Substitutions in a nanobody against a HicB-like antitoxin

The target, a bacterial protein containing a HicB-like antitoxin domain, was represented by this sequence: MKLYHLTAVIWKEGKHYVSKCPELGVASFGSTPEKARAALEEAVALYVANARKLGLLKEIEPALLSEARFTASLDVAVA

The starting binder was a nanobody of 121 residues: EVQLVESGGGLVQPGGSLRLSCAASGFNFVVHMMSWVRQAPGKGLEWVATISQGGSYTDYVDSVKGRFTISRDNAKKSLYLQMNSLRAEDTAVYYCAKGGGFDEERFERYRGQGTLVTVSS

Predicted complex (target, then binder):
């Protein structure tokens, strides 16, 4: 068993909260931010387990093991 | 190649029940949200329900809440819709779709041929 430290980004689309793990490109959803986060944790676990089953774990390991993670807000002016 | 094959549709009286099935192949089923969408005669596509990858979260369009239940079997790569207390307004072609329709996903790209449900006396 191994613990990975990954990122969840959560935003609202319609009546649902969408969650995405940018390191892996996995998305899920829920009725609240916490439920969306929980569904994403489950989805990421399935994604990693499936990648290992298929012999693809080395392909995603750089993203799984990265410790340099940063977030920022952008203000973009569009004409 | 992505293939989604719906089945279980038919003619049923109001108040009746049907169970729709969808067999998925050609993609990694377990890592995707899955949805049912429907199209009534002369109407556009309407989202019906979505289920998360592990099945921990589901949601439904308001008109079917309490009557329809979405479920999945990841080992069998199958998606299901149990439809109870059917009404005439549920008459539509029902499609199994890959994804939840969120972010950049689009139902129209990855859906099957559909199964017809007719609710009529």
């Amino acid at each position: 068993m191994k613990l990975y430290h990954l990122t969840a980004v959560i935003w609202k689309e319609g009546k649902h909260y969408v969650s995405k793990c940018p390191e892996l490109g996995v998305a899920s959803f829920g009725s609240t931010p916490e439920k969306a986060r929980a569904a994403l944790e489950e989805a990421v676990a399935l994604y990693v387990a499936n990648a290992r089953k298929l012999g693809l774990l080395k392909e995603i390991e750089p993203a799984l093991l990265s410790e340099a993670r940063f977030t920022a807000s952008l203000d973009v002016a569009v004409a | 190649e992505v293939q989604l094959v719906e089945s279980g549709g038919g003619l049923v009286q109001p108040g009746g029940s049907l169970r729709l099935s969808c067999a998925a192949s050609g993609f990694n089923f377990v890592v995707h949200m899955m949805s049912w969408v429907r199209q009534a005669p002369g109407k556009g596509l309407e989202w019906v329900a979505t289920i998360s990858q592990g099945g921990s979260y589901t949601d439904y369009v308001d008109s079917v809440k309490g009557r329809f239940t979405i479920s999945r079997d990841n080992a069998k790569k199958s998606l299901y819709l149990q439809m109870n207390s059917l009404r005439a307004e549920d008459t539509a072609v029902y499609y199994c779709a890959k994804g939840g329709g969120f972010d950049e996903e689009r139902f129209e790209r990855y859906r099957g041929q559909g199964t017809l449900v007719t609710v009529s006396s």

All structures and binding outcomes here are computed predictions, and none came from an experiment. Numbering is sequential along each chain and follows no antibody scheme.

The site on the target combined strands carrying His16, Val18, Ala27, Ser28 and Phe29, a helical face carrying Glu42, Ala43, Leu46, Tyr47 and Asn50, and a loop carrying Lys15. Of the nanobody's three binding loops, CDR1 lay against the helix, CDR2 spanned helix and strands, and CDR3 rested on the strands. Its framework met the target's Lys15 and His16. Each design was made from the running best, initially the starting nanobody, and compared with it.

The first design changed serine 52 to methionine and tyrosine 57 to aspartate, and the predicted strength of binding shrank sharply. Both original CDR2 residues had rested on the target's Phe29, and Tyr57 had also touched target Gly30 and Ser31, hydrogen-bonding to the latter's backbone. The variant could not be placed reliably. Crowding at 52 or a charge beside the aromatic ring may have been responsible.

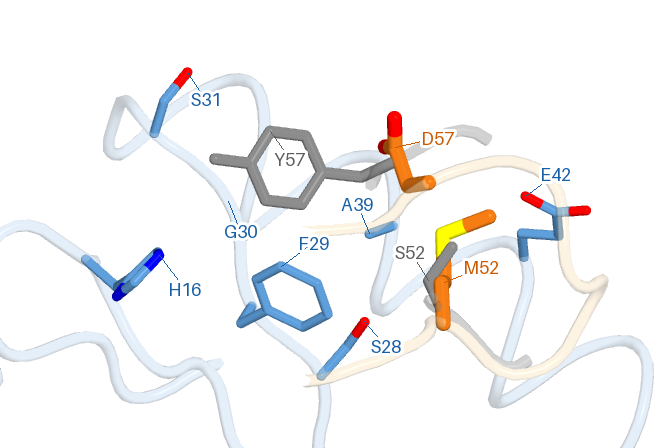
Serine 52 to methionine and tyrosine 57 to aspartate, with old side chains in gray, new ones in orange, and target residues including Phe29, Gly30 and Ser31 in blue. Each close-up shows one of several predicted models, with close polar atoms joined by dashes; the text goes by what most predictions agree on, which may be fewer bonds.

The predicted effect of phenylalanine 102 to leucine was weaker binding. This CDR3 ring had covered the target's His16, Val18 and Phe29. No dependable structure emerged, but since leucine is also hydrophobic, the loss suggested that the patch needed the breadth or flatness of the ring.

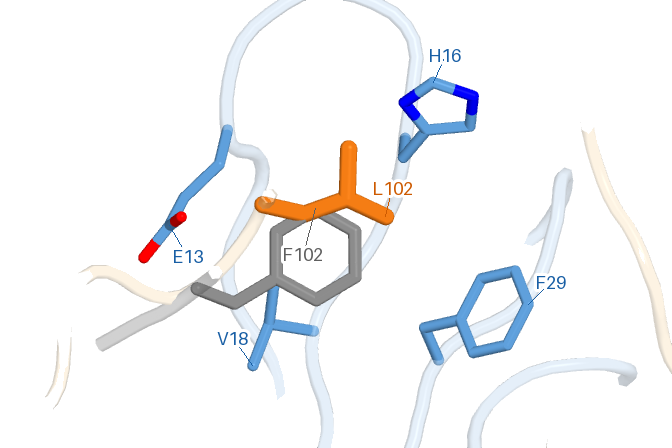
Phenylalanine 102 to leucine, beside target Glu13, His16, Val18 and Phe29.

The glycine 54 to alanine variant showed essentially unchanged predicted binding. The CDR2 glycine had only grazed the target's Glu42 and Leu46, while alanine settled against Glu42. The added methyl group apparently fitted without contributing much, and it was not kept.

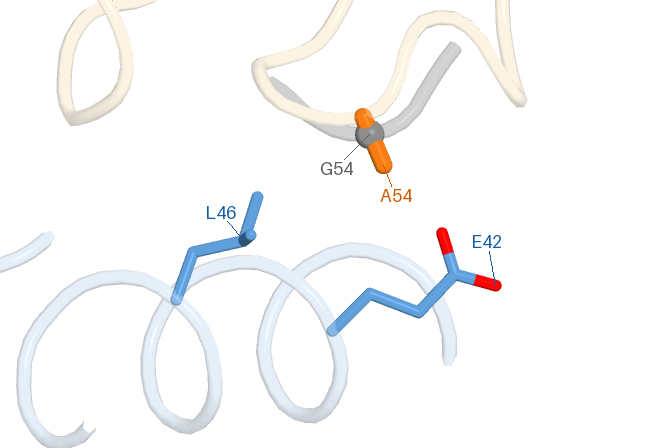
Glycine 54 to alanine, beside target Glu42 and Leu46.

A design combining serine 52 to threonine, glycine 54 to glutamate and serine 56 to arginine behaved as a compromised binder in the prediction. Binder Ser56 had hydrogen-bonded to the target's Glu42. Arginine could in principle pair with that residue, but glutamate at 54 might repel it, and threonine added bulk near target Phe29. With the new arrangement uncertain, these effects could not be separated.

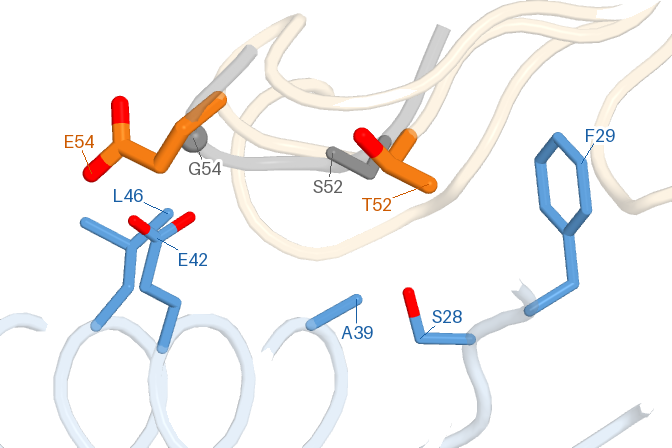
Serine 52 to threonine and glycine 54 to glutamate, near target Phe29, Glu42 and Leu46.

With glutamine 53 to isoleucine, serine 56 to histidine and phenylalanine 102 to tryptophan, the computed strength of binding fell. Gln53 in CDR2 had linked strand and helix on the target, hydrogen-bonding to Ser28 and the Ala27 backbone while touching Ala43. An isoleucine side chain cannot make those bonds. That was one plausible cost, although two other contact residues also grew and the variant had no clear placement.

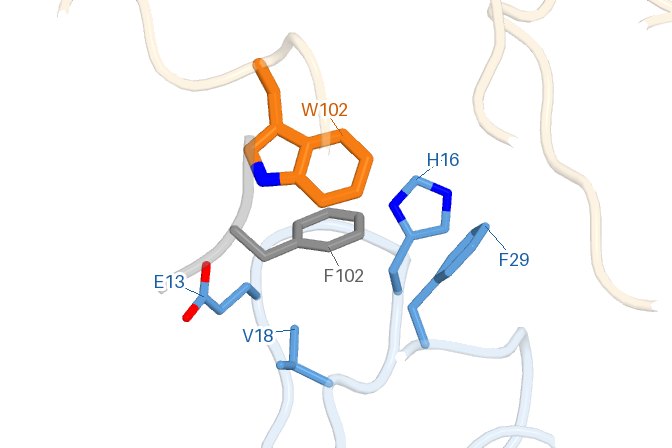
Phenylalanine 102 to tryptophan, overlaid on the earlier design's pose with target His16, Val18 and Phe29.

Glutamine 53 to valine together with aspartate 103 to isoleucine was expected to weaken binding. Asp103 in CDR3 had merely brushed the target's Glu13, so losing the glutamine's hydrogen bonds seemed the likelier cause. No trustworthy complex was available to check this.

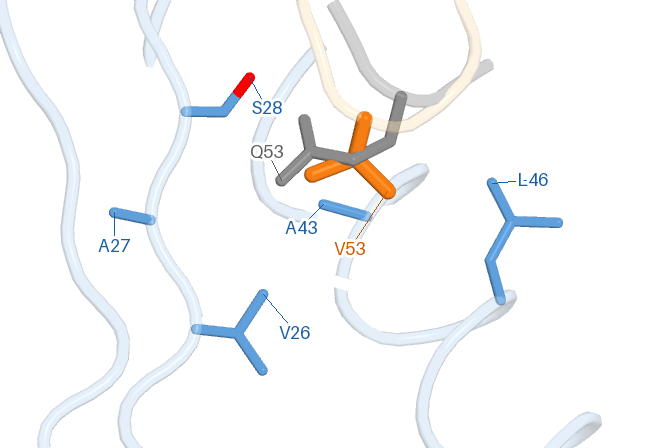
Glutamine 53 to valine, near target Ala27, Ser28 and Ala43.

The design with valine 30 to serine and glycine 55 to asparagine showed reduced predicted binding. Val30 in CDR1 had leaned on the target's Leu46 and Asn50, and Gly55 in CDR2 had skimmed target Glu42. Serine may have given up hydrophobic contact, or asparagine may have strained the loop, but the variant's position was too uncertain to tell.

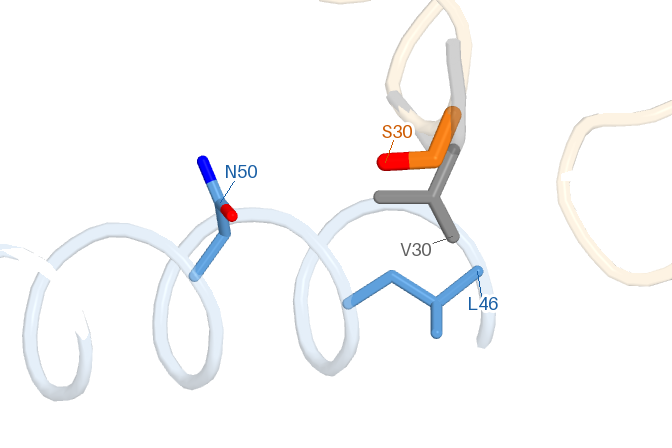
Valine 30 to serine, beside target Leu46 and Asn50.

The variant carrying glycine 54 to valine, serine 56 to tyrosine and phenylalanine 102 to alanine was predicted to be a severely compromised binder. Its contacts could not be established. Alanine presumably left the target's His16, Val18 and Phe29 poorly covered, while the two larger CDR2 side chains may have crowded target Glu42.

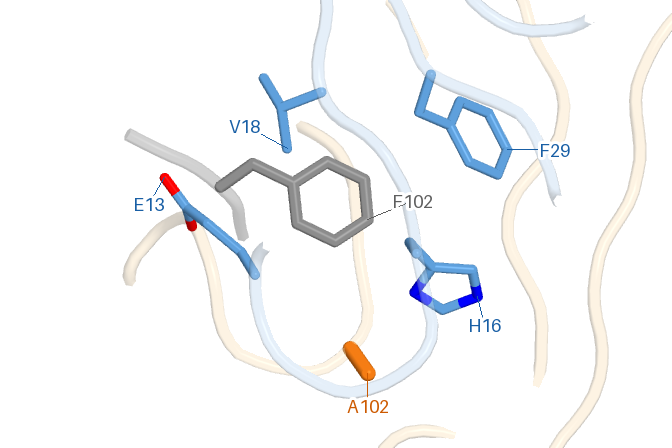
Phenylalanine 102 to alanine, overlaid on the earlier design's pose with target His16, Val18 and Phe29.

For valine 30 to isoleucine, glycine 54 to alanine and tyrosine 57 to valine, the predicted strength of binding grew. Ile30 touched target Asn50, though not Leu46 in this structure, and Ala54 again met target Glu42. Val57 retained the contact with target Phe29 but gave up those with Gly30 and Ser31, including the hydrogen bond. These contacts did not readily explain the gain. Alanine 54 alone had been neutral, which pointed to the other substitutions or to the combination. All three entered the running best.

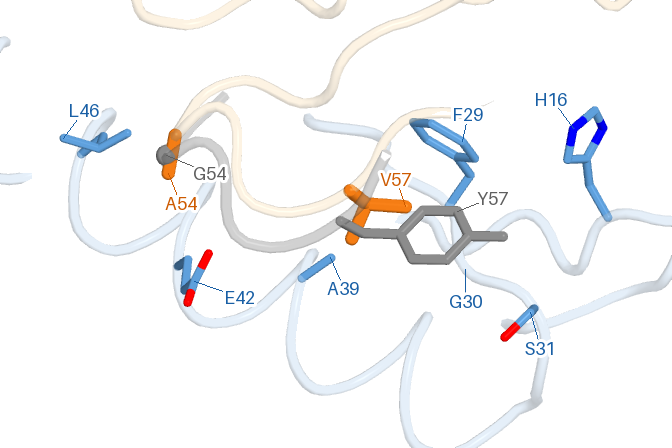
Tyrosine 57 to valine and glycine 54 to alanine, near target Phe29, Gly30, Ser31 and Glu42.

The computed effect of isoleucine 51 to arginine, serine 56 to glycine and phenylalanine 102 to arginine was far weaker binding. Ile51 in CDR2 had made only glancing contact with target Phe29, whereas Phe102 had covered target Glu13, His16, Val18 and Phe29. No reliable placement was found. Putting a charge on that largely nonpolar patch probably hurt, as may disturbing position 51 or removing the hydroxyl that bonded to target Glu42.

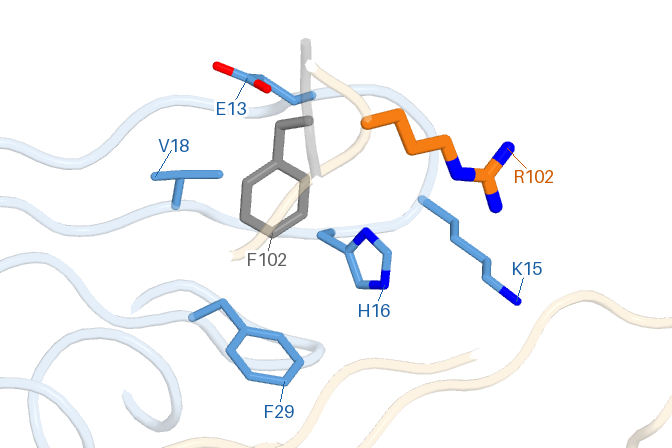
Phenylalanine 102 to arginine, overlaid on the earlier design's pose with target Glu13, His16, Val18 and Phe29.

The design with valine 31 to phenylalanine and valine 57 back to tyrosine showed reduced predicted binding. In CDR1, Phe31 kept valine's contact with target Tyr47 and also reached target Asn50, which lost its hydrogen bond to binder Asn28. The restored tyrosine lay against the target's Lys35, Ala38 and Ala39 instead of Phe29, so reversing a substitution did not restore its old contacts. Either ring may have shifted the fit, and neither was kept.

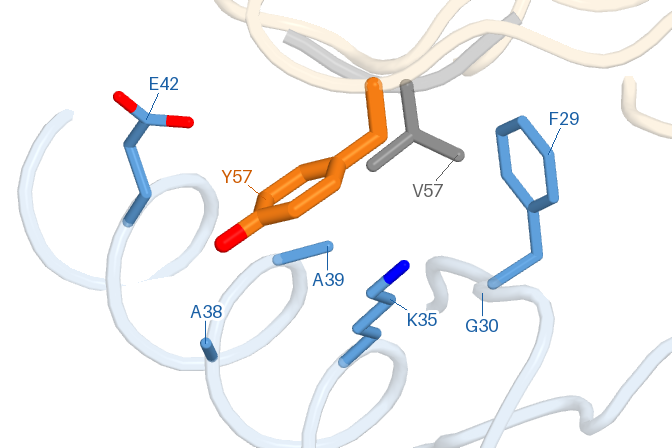
Valine 57 to tyrosine, with target Phe29, Lys35, Ala38 and Ala39.

The aspartate 103 to serine variant was predicted to behave as an improved binder. The aspartate had held no steady contact, whereas serine hydrogen-bonded to the target's Glu13 through both backbone and side chain. Replacing a negative charge with a hydrogen-bond donor plausibly suited this acidic neighbor. The gain came despite the loss of a salt bridge between binder Asp62 and target Lys15, and Ser103 was carried forward.

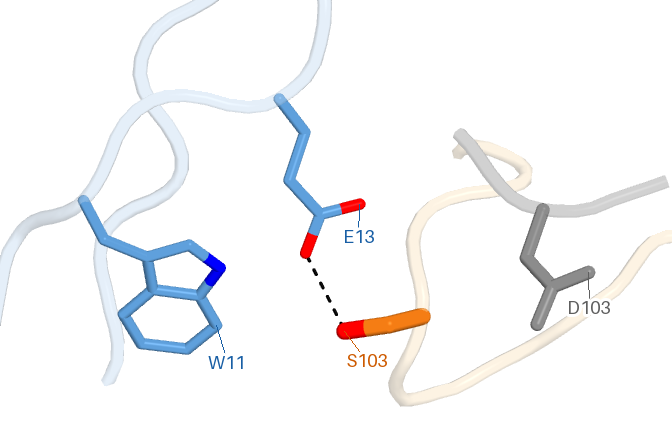
Aspartate 103 to serine, with the old binder overlaid on the new pose beside target Trp11 and Glu13.

With valine 31 to serine and glycine 100 to glutamate, the modelled strength of binding rose. Ser31 still rested on target Tyr47. In CDR3, where the glycine had lacked a stable partner, Glu100 formed a salt bridge with target Lys20 and touched target Ala27, which binder Met33 no longer reached. At target Glu13, binder Phe102 exchanged its packing for a backbone hydrogen bond, while Ser103 lost its own backbone bond. The new charge pair was the most apparent explanation, though this design did not isolate it. Both substitutions joined the running best.

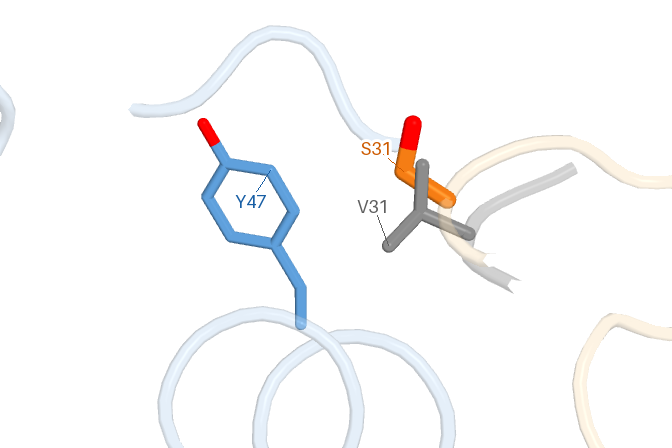
Valine 31 to serine, beside target Tyr47.

The expected effect of serine 52 to isoleucine was weaker binding. Serine had scarcely reached the target's Ser28 and Phe29. Isoleucine pressed against Phe29, and binder Asp59 gained contact with the same ring. More contact therefore did not mean a better design, perhaps because the branched side chain disturbed the seating of CDR2. Serine stayed.

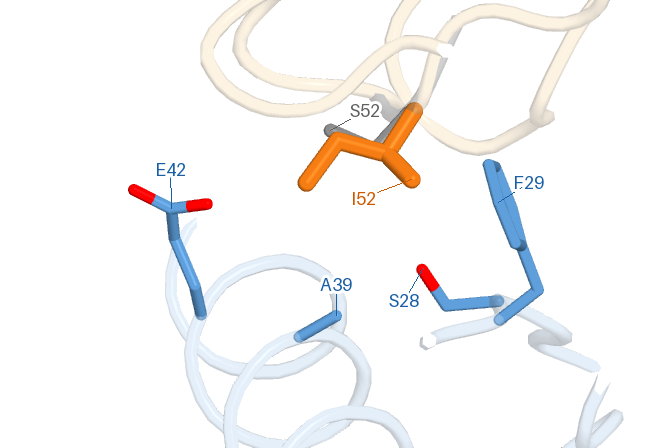
Serine 52 to isoleucine, near target Ser28, Phe29, Ala39 and Glu42.

The glutamate 100 to methionine variant showed greatly reduced predicted binding. Methionine lay against target Val18, abandoning the salt bridge to target Lys20 and the contact with Ala27. A regained hydrogen bond between binder Asn28 and target Asn50 did not compensate. Because methionine is similar in length but uncharged, this single substitution supported the importance of the charge pair, and glutamate was retained.

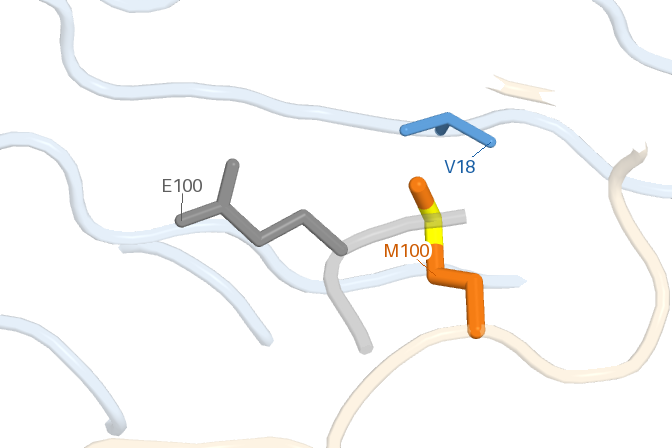
Glutamate 100 to methionine, with the old binder overlaid on the new pose beside target Val18.

The threonine 50 to phenylalanine variant was modelled as a badly compromised binder. Both side chains at this CDR2 position touched target Phe29, but contacts elsewhere suffered. Binder Tyr60 lost its backbone hydrogen bond to target Lys15, and Glu100 lost hold of target Lys20 and Ala27. The large ring may have wedged the surfaces apart.

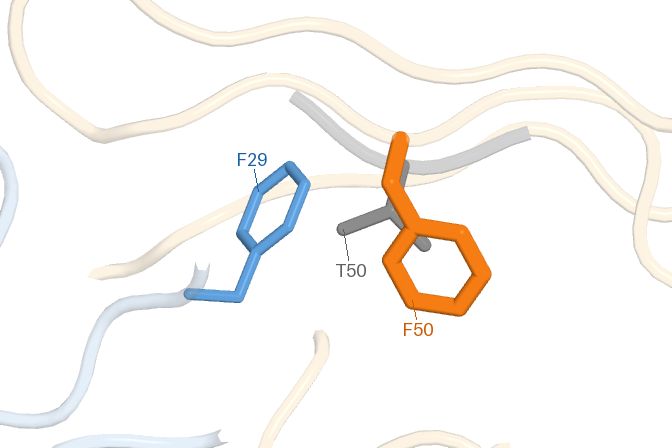
Threonine 50 to phenylalanine, beside target Phe29.

For glutamine 53 to isoleucine, aspartate 59 to histidine and glutamate 100 to tryptophan, the predicted strength of binding dropped steeply. Asp59 in CDR2 had formed a salt bridge with target Lys15 and a hydrogen bond with target His16. The design thus removed the acidic partners of two target lysines along with the glutamine's amide. Those combined losses probably explained the outcome, though no credible complex emerged.

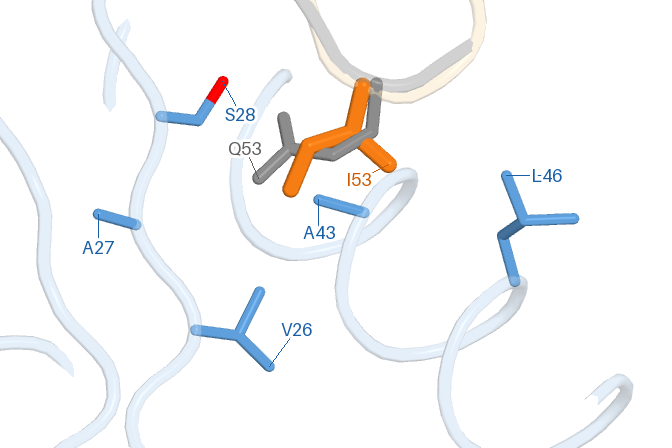
Glutamine 53 to isoleucine, near target Ala27, Ser28 and Ala43.

The best design overall carried valine 30 to isoleucine, valine 31 to serine, glycine 54 to alanine, tyrosine 57 to valine, glycine 100 to glutamate and aspartate 103 to serine. It was predicted to bind far better than the starting nanobody, with moderate confidence in its interface.

Its sequence was: EVQLVESGGGLVQPGGSLRLSCAASGFNFISHMMSWVRQAPGKGLEWVATISQAGSVTDYVDSVKGRFTISRDNAKKSLYLQMNSLRAEDTAVYYCAKGEGFSEERFERYRGQGTLVTVSS

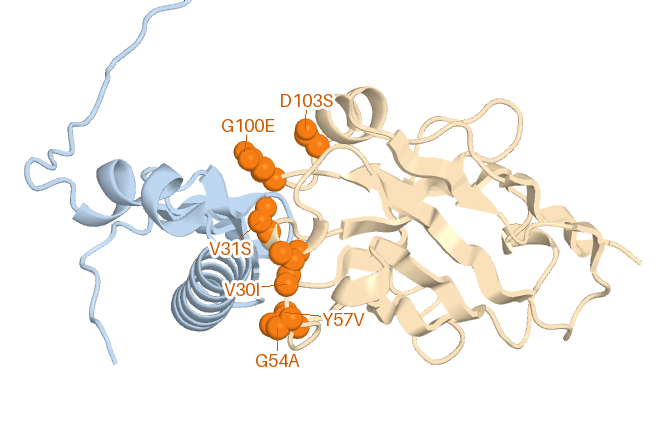
The whole final complex, with the target in pale blue, the binder in pale orange and side chains that differ from the start as orange spheres.

The predictions favored a binder that fitted closely around the target's Phe29, using Met33, Thr50, Val57 and a phenylalanine at 102 that also covered target His16 and Val18. Around this core they favored matched polar groups: acidic residues at binder positions 59 and 100 for target Lys15 and Lys20, glutamine at 53 for target Ala27 and Ser28, and serine at 56 for target Glu42. The evidence for 53, 56 and 59 was less direct, since they changed only alongside other positions. Serine was preferred to aspartate at 103, near target Glu13, although it was not among the final design's steady contacts. Along the target's helix, the binder's Ile30, Ser31 and Ala54 sufficed.

The changes to avoid, according to the predictions, were replacing the binder's Phe102, removing the charge at 100, and adding bulk at 50 or 52, where larger side chains touched the target yet lowered expected binding. Hydrophobic replacements for Gln53 also appeared only in designs that fared worse.